Interviewer: The target is a DNA polymerase beta-like N-terminal domain-containing protein from Chloroflexota, possibly just one domain of it: MSRNAEIAAQFDEIADRLLLLGEGWFKVRAYRRAAEVIRTASEDVATLAAEGRLKTLPGVGDAIAQKISDYLATGHIPLLDRLRAQTSDDELALLRAGLAPAQVREVREKVGVTAPEALQAVLAQGKAALSEKTLAALRQALASNVGDGTPPV

The starting minibinder is: MSEEERARIFREIMKEAEKLLEELKERGYNKGDEVAKELYEELDEKLFSIYMKHADKYEDDFP

Here is the predicted structure of the unmutated complex.
Amino acid sequence: MSRNAEIAAQFDEIADRLLLLGEGWFKVRAYRRAAEVIRTASEDVATLAAEGRLKTLPGVGDAIAQKISDYLATGHIPLLDRLRAQTSDDELALLRAGLAPAQVREVREKVGVTAPEALQAVLAQGKAALSEKTLAALRQALASNVGDGTPPV
Amino acid sequence: MSEEERARIFREIMKEAEKLLEELKERGYNKGDEVAKELYEELDEKLFSIYMKHADKYEDDFP
């Protein structure tokens, strides 16, 4: 994965975790746009950062530029660390497998577990009190490779 | 007005704008009317543009 692609993935993860927390659509979209702009930039963002030119990228202002610089310097974006403390990797995997944020919340609240193996066991027992739409989405997600966090194709 | 109050008002207004867009999408866009789709898309684009102009200064989780 290129350095631009690696950093873009950080911003996509921020967007996903904000979406799980019910944050505003414009904020989520801003991070998605930043991810795409970084991923498709013709220059290495490390070069842009070293030359003070990050803000020449569309949608990249002071805050986004600082987050890119933090990652380049430390390997971390503090916002993402906080979001990872507030949302689970299992929830992220369900979202990426195609569940809407409300469906992920329904699974967590009504089933009480979000790990794929535990969800499969609960579904096999017929004990899930999920809406029909959420149950269908969950069964489809578990039939695909949701457990490793890989986005569906 | 303090910068903190301006930031709070910005966030409140943008959240209300998002709710309005979602309602308009349900009432017009999802019904397949081409004029409603065009108006929704134009409004959505303009509101996001306004958001992006001010978010660096006023949105939380941007700093």

Where do they meet?

Designer: Two binder helices flank the target's F26 and its neighbours W25, K27 and R29. The binder's tail runs past target A30 and Y31 toward A63, K67 and R82. Every structure and binding effect here is computed, not measured.

Interviewer: How does predicted binding shift with the binder mutations E to M at position 59 and P to V at position 63?

Designer: It hardly shifts, so the baseline stays. In the tail, M59 gives up the glutamate's contact with target K27, and V63, like proline, only grazes the target. Binder E45 gains salt bridges to target R29 and R33, while binder F62 loses a backbone hydrogen bond to target K67. These may cancel out.

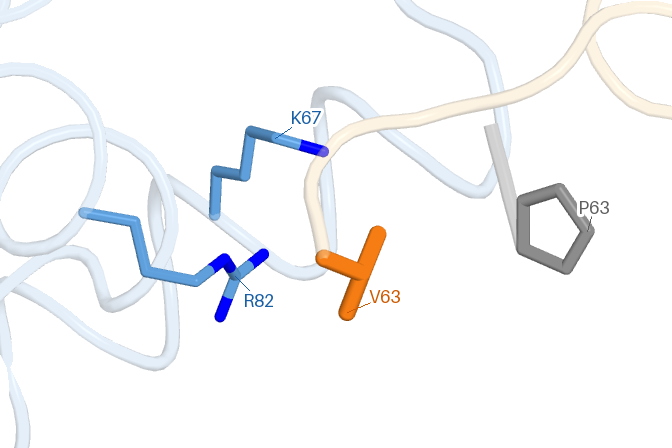
P to V at position 63 near target K67 and R82, with the old binder overlaid on the new pose: old side chain gray, new orange, target blue. In every panel, a dashed line is a polar contact in that particular model; the description keeps to bonds found in a majority of the models.

Interviewer: Do L to K at position 21 and D to P at position 44 impair predicted binding?

Designer: Yes, severely, and the model finds no reliable pose. Binder L21 packs against target F26, and binder D44 pairs with target R29. Lysine brings charge to a hydrophobic contact and proline can disrupt the second helix, so either could be responsible.

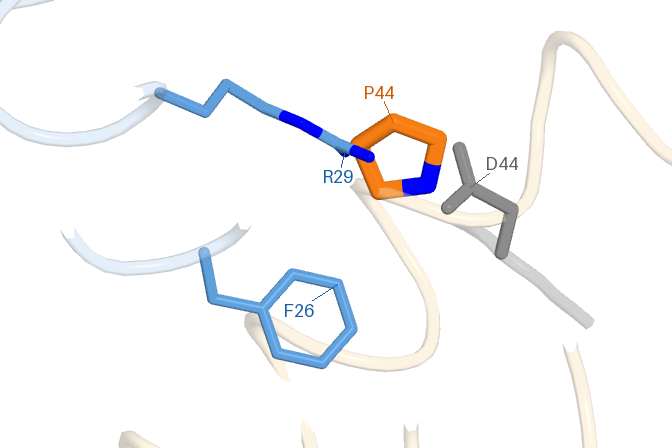
D to P at position 44, overlaid on the earlier pose near target F26 and R29.

Interviewer: Do E to A at position 22 and P to V at position 63 leave predicted affinity intact?

Designer: It actually increases, making this the new baseline. A22 brushes target W25, where glutamate has no lasting contact. V63 makes a backbone hydrogen bond to target K67. Valine also appears in the neutral first candidate, without that bond, so it cannot take sole credit.

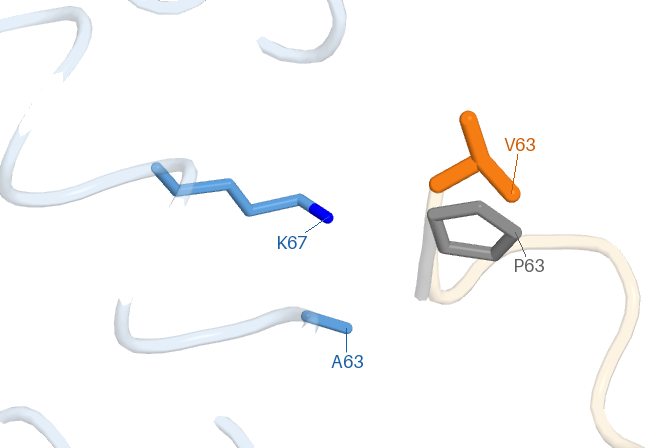
P to V at position 63, with target A63 and K67.

Interviewer: Summarise the predicted consequence of Y to Q at position 40 and F to P at position 48.

Designer: Greatly reduced binding, with no dependable pose. In the baseline, binder Y40 skims target W25, while binder F48 lies against target F26, R29, A30 and R33. Proline probably both empties that space and distorts the helix, though glutamine may contribute.

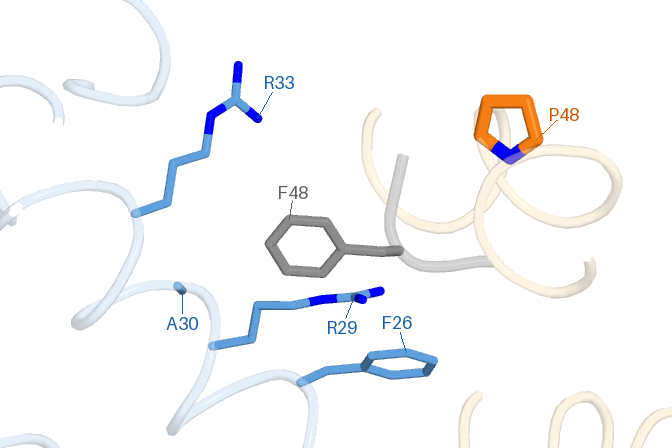
F to P at position 48, overlaid on the earlier pose near target F26, R29, A30 and R33.

Interviewer: With M to L at position 14 and A to L at position 22, is the candidate tighter or looser than the baseline?

Designer: Looser, by prediction. Both sit in the first helix. L14 still meets target F26, as methionine does, while L22 loses alanine's light touch on target W25. Such small differences don't readily explain the drop.

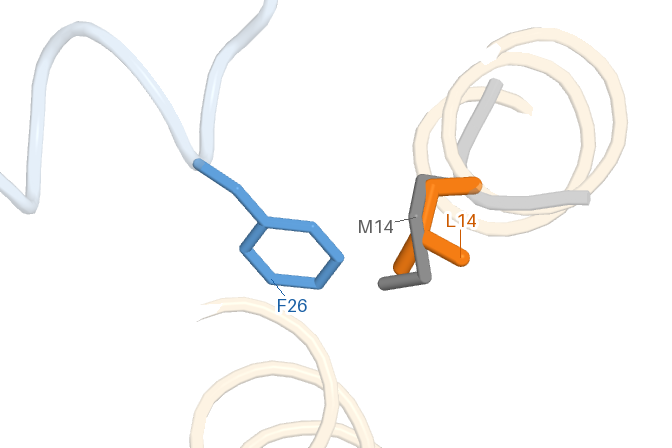
M to L at position 14, beside target F26.

Interviewer: How does binding shift with D to S at position 44 and E to M at position 59?

Designer: It is predicted to stay about level, and the baseline is unchanged. S44 trades the salt bridge with target R29 for contact with target W25, and M59 lets go of target K27. Binder A17 gains contact with target F26 and binder D61 pairs with target K67, perhaps compensating.

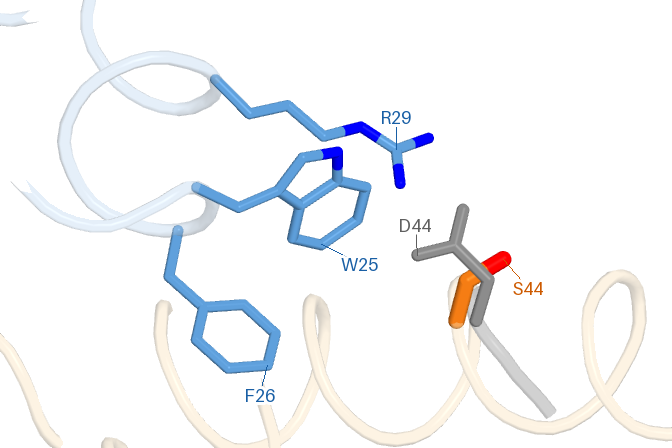
D to S at position 44, with target W25, F26 and R29.

Interviewer: Do E to L at position 41 and L to F at position 47 impair binding?

Designer: No, predicted binding improves, and both join the baseline. Position 41 has no stable target contact with either residue. Position 47, in the second helix, meets target F26 before and after. An aromatic ring may cover F26 better, although an indirect effect of L41 remains possible.

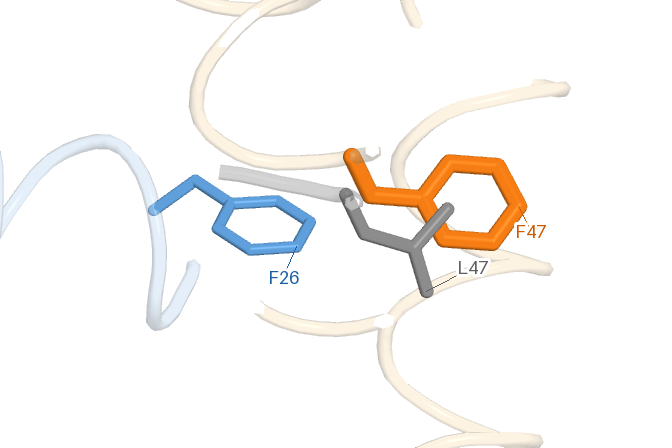
L to F at position 47, beside target F26.

Interviewer: Do E to I at position 18 and D to E at position 61 leave affinity intact?

Designer: No, predicted affinity drops sharply. Binder E18 hydrogen-bonds to the backbone of target W25 and F26; isoleucine touches both but cannot make those bonds. In the tail, E61 gains a backbone bond to target K67 but loses aspartate's backbone bond to target Y31 and salt bridge to target R82. Either loss could matter.

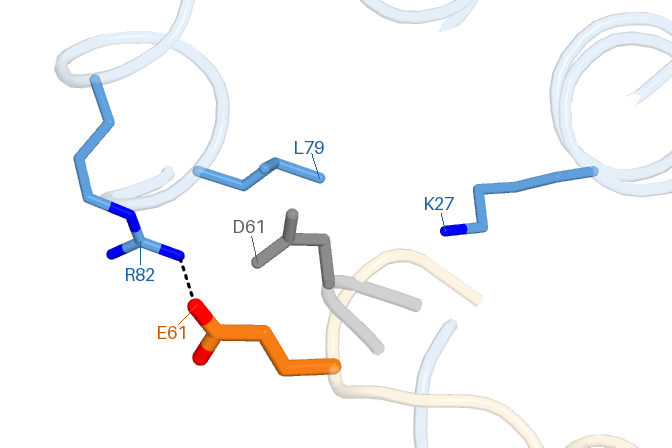
D to E at position 61, with target K27, L79 and R82.

Interviewer: Summarise the effect of Y to T at position 51 and D to Y at position 56.

Designer: Much weaker predicted binding, without a credible pose. Binder Y51 rests on target F26 and K27, probably beyond threonine's reach. Binder D56 hydrogen-bonds to the backbone of target D62 and A63, a job that suits a short carboxylate better than a bulky ring, despite D62's like charge.

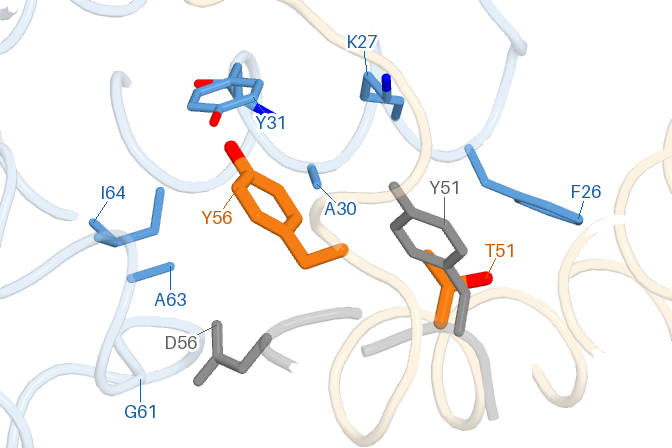
Y to T at position 51 and D to Y at position 56, overlaid on the earlier pose near target F26, K27, G61 and A63.

Interviewer: Is the candidate with F to D at position 48 and Y to L at position 51 tighter or looser?

Designer: Far looser in the prediction, with no convincing placement. Both rings bordering target F26 here are gone. Aspartate might seem a partner for target R29 or R33, but likely cannot replace the broad nonpolar surface of binder F48.

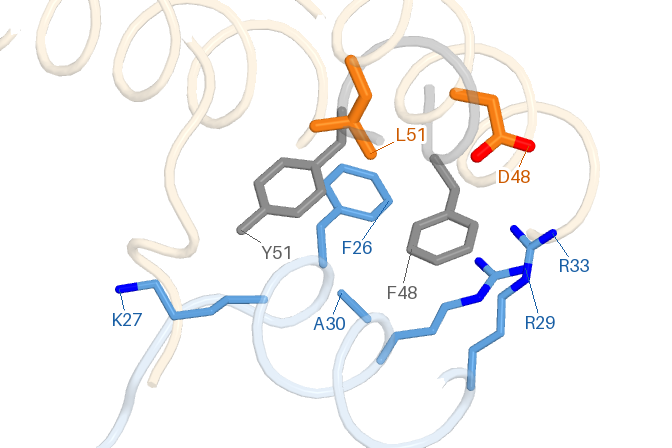
F to D at position 48 and Y to L at position 51, overlaid on the earlier pose near target F26, K27, R29 and R33.

Interviewer: How does predicted binding shift with D to Y at position 56 and F to D at position 62?

Designer: Steeply downward. Y56 makes no sustained contact, so aspartate's hydrogen bonds disappear. Binder F62 nestles against target A30, Y31, A63 and I64; its replacement offers only a salt bridge to target K67. That seems poor compensation for losing both anchors.

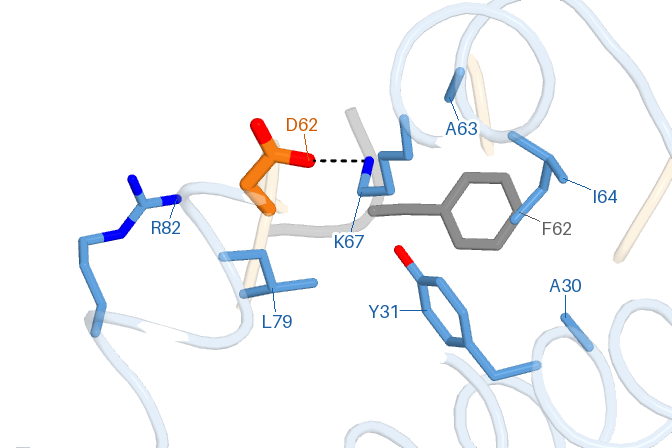
F to D at position 62, with target A30, Y31, A63, I64 and K67.

Interviewer: Do L to D at position 21 and F to L at position 48 impair binding?

Designer: Yes, heavily by prediction, and the pose is uncertain. Aspartate puts charge where binder L21 meets the rings of target W25 and F26. Leucine keeps position 48 hydrophobic but smaller. Their separate costs are unknown.

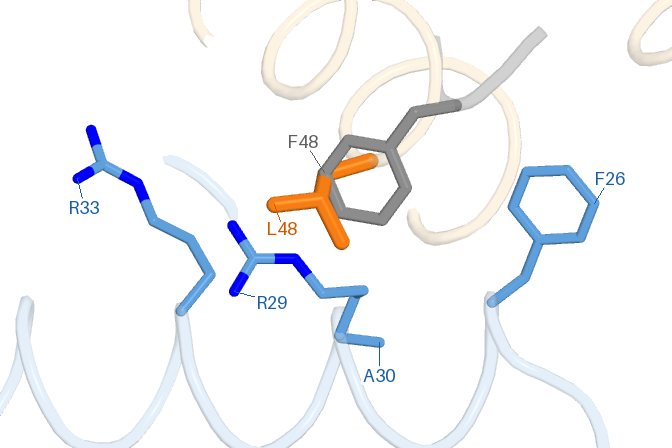
F to L at position 48, with target F26, R29, A30 and R33.

Interviewer: Do D to S at position 44 and F to L at position 47 leave affinity intact?

Designer: No, computed affinity drops. S44 again exchanges target R29 for W25, and L47 still touches target F26. Since S44 is tolerated in an earlier pairing, this suggests, without proving, that the ring at 47 helps.

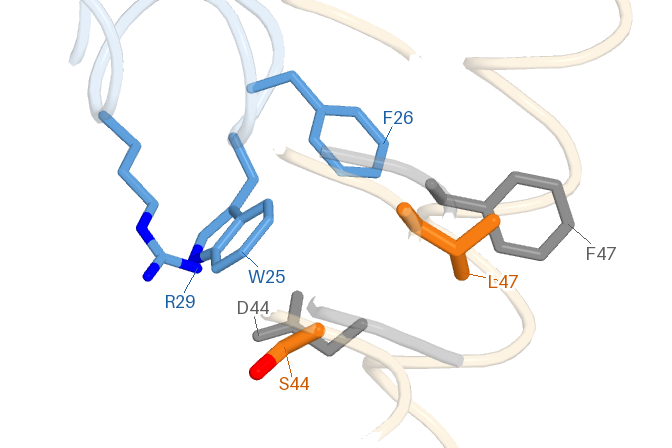
D to S at position 44 and F to L at position 47, with target W25, F26 and R29.

Interviewer: Summarise the consequence of A to K at position 22 and E to M at position 59.

Designer: Strongly reduced binding is predicted. K22, like alanine, just brushes target W25. The tail rearranges: M59 leaves target K27, losing a salt bridge, for target A30, Y31 and A63, while binder F62 moves toward target L79 and R82. M59 appears in two neutral candidates, so lysine or the combination may be the cause.

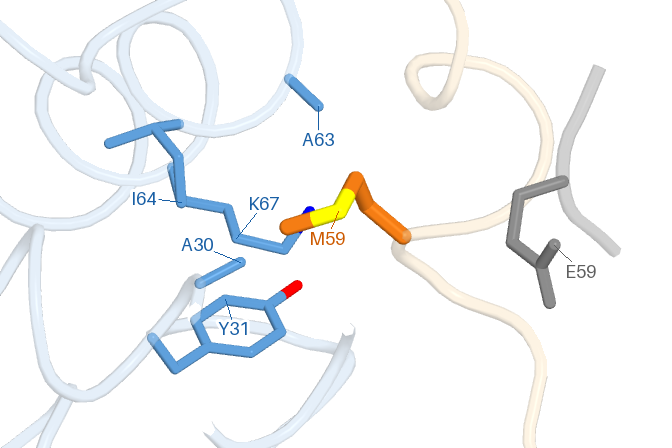
E to M at position 59 near target A30, Y31 and A63, with the old binder overlaid on the new pose.

Interviewer: Tighter or looser with E to W at position 18 and D to G at position 44?

Designer: Predicted to be much looser. W18 touches target G24 and W25 but loses F26 and glutamate's hydrogen bonds to the backbone. G44 forfeits the salt bridge to target R29 and may loosen its helix.

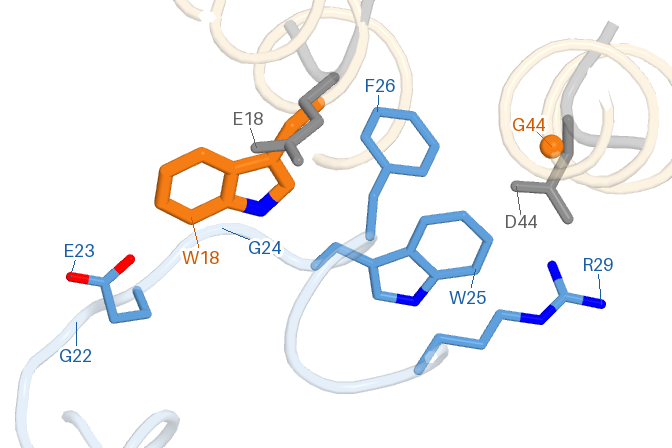
E to W at position 18 and D to G at position 44, with target G24, W25, F26 and R29.

Interviewer: How does binding shift with E to W at position 18 and F to A at position 48?

Designer: Far downward in the model, which cannot place the binder confidently. Tryptophan again removes the carboxylate that holds the target backbone, and alanine presumably leaves a gap beside target F26 and A30.

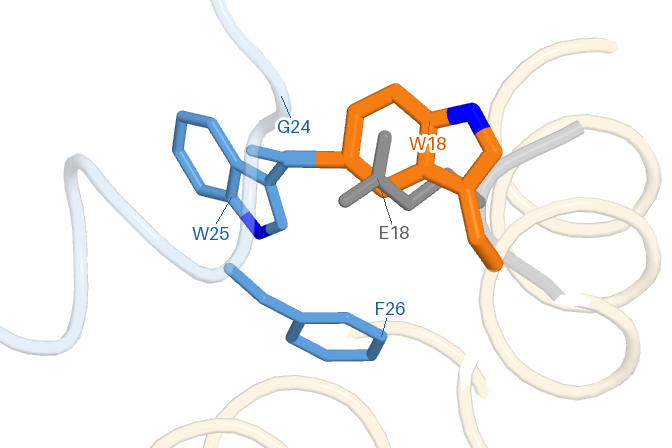
E to W at position 18, with target G24, W25 and F26.

Interviewer: Do L to G at position 21 and F to L at position 47 impair predicted binding?

Designer: Yes, greatly, and no trustworthy pose emerges. Both shrink side chains that meet target F26. Earlier candidates dock with L47, which points toward glycine: it has nothing to pack against target W25 and F26, and tends to weaken helices.

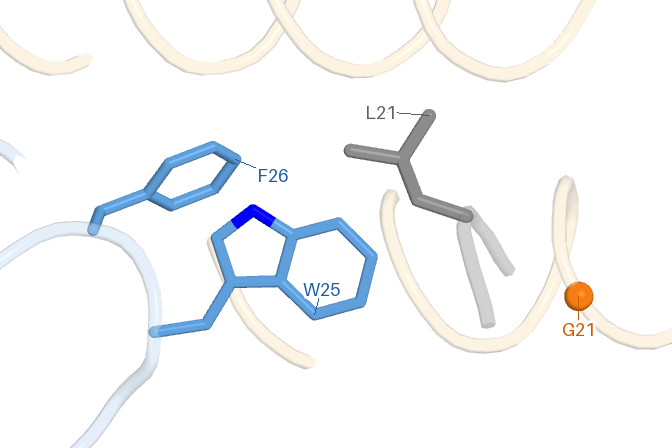
L to G at position 21, overlaid on the earlier pose near target W25 and F26.

Interviewer: Do L to M at position 21 and F to Y at position 48 leave affinity intact?

Designer: No, predicted affinity falls. M21 loses target W25 and only grazes F26. Y48 keeps target F26, R29 and A30 but loses R33. Even these conservative mutations appear to fit less well together.

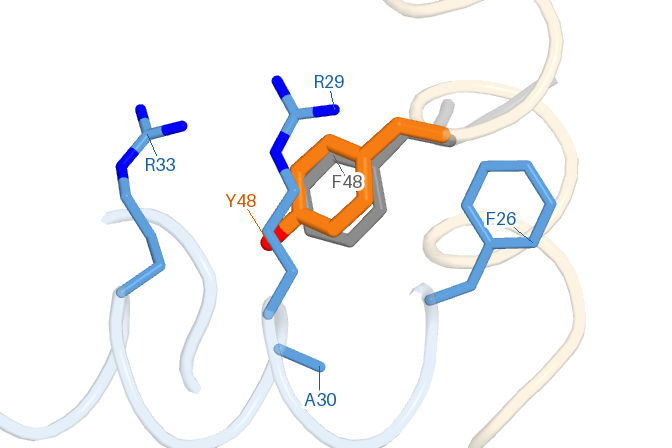
F to Y at position 48, with target F26, R29, A30 and R33.

Interviewer: Summarise the effect of A to L at position 22 and F to M at position 48.

Designer: A large predicted loss. L22 packs more fully on target W25, but M48 loses target R33. Binder L21 also loses contact with target F26, and binder E18 its hydrogen bond to that residue, suggesting the first helix sits less well.

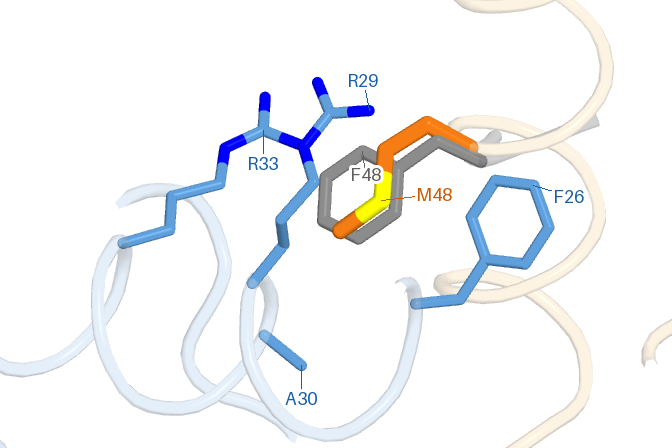
F to M at position 48, with target F26, R29, A30 and R33.

Interviewer: Which design comes out best overall?

Designer: The baseline carrying E to A at position 22, E to L at position 41, L to F at position 47 and P to V at position 63. It is predicted to bind far better than the start, with a confidently modelled interface: MSEEERARIFREIMKEAEKLLAELKERGYNKGDEVAKELYLELDEKFFSIYMKHADKYEDDFV

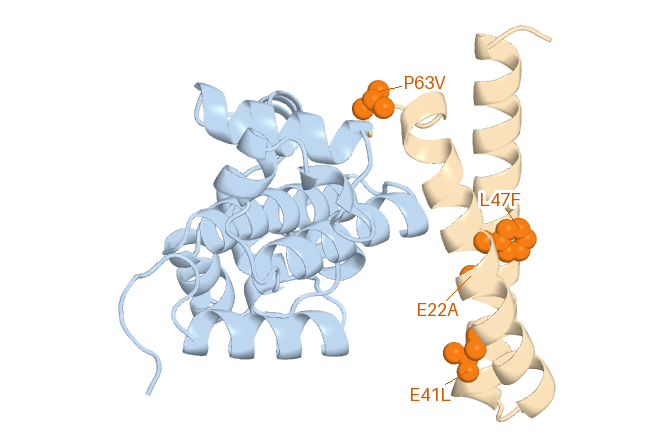
The final complex, target pale blue and binder pale orange, with side chains that differ from the start as orange spheres.

Interviewer: What does this target want from a binder?

Designer: The predictions favor a hydrophobic enclosure for target F26, built from binder M14, L21, F47, F48 and Y51. They favor short or well-placed acids, binder D56 and E18, against exposed target backbone. In the tail, they favor binder F62 against target A30 and Y31, D61 near target R82, and V63 bonding through its backbone to target K67. Binder D44 and E59 seem more negotiable.

Because mutations come in pairs, individual roles remain inferences. Still, the predictions argue against charge or glycine at binder position 21, bulk at 22, proline in the second helix, hydrophobic replacements at 18 or 56, and giving up phenylalanine at 48.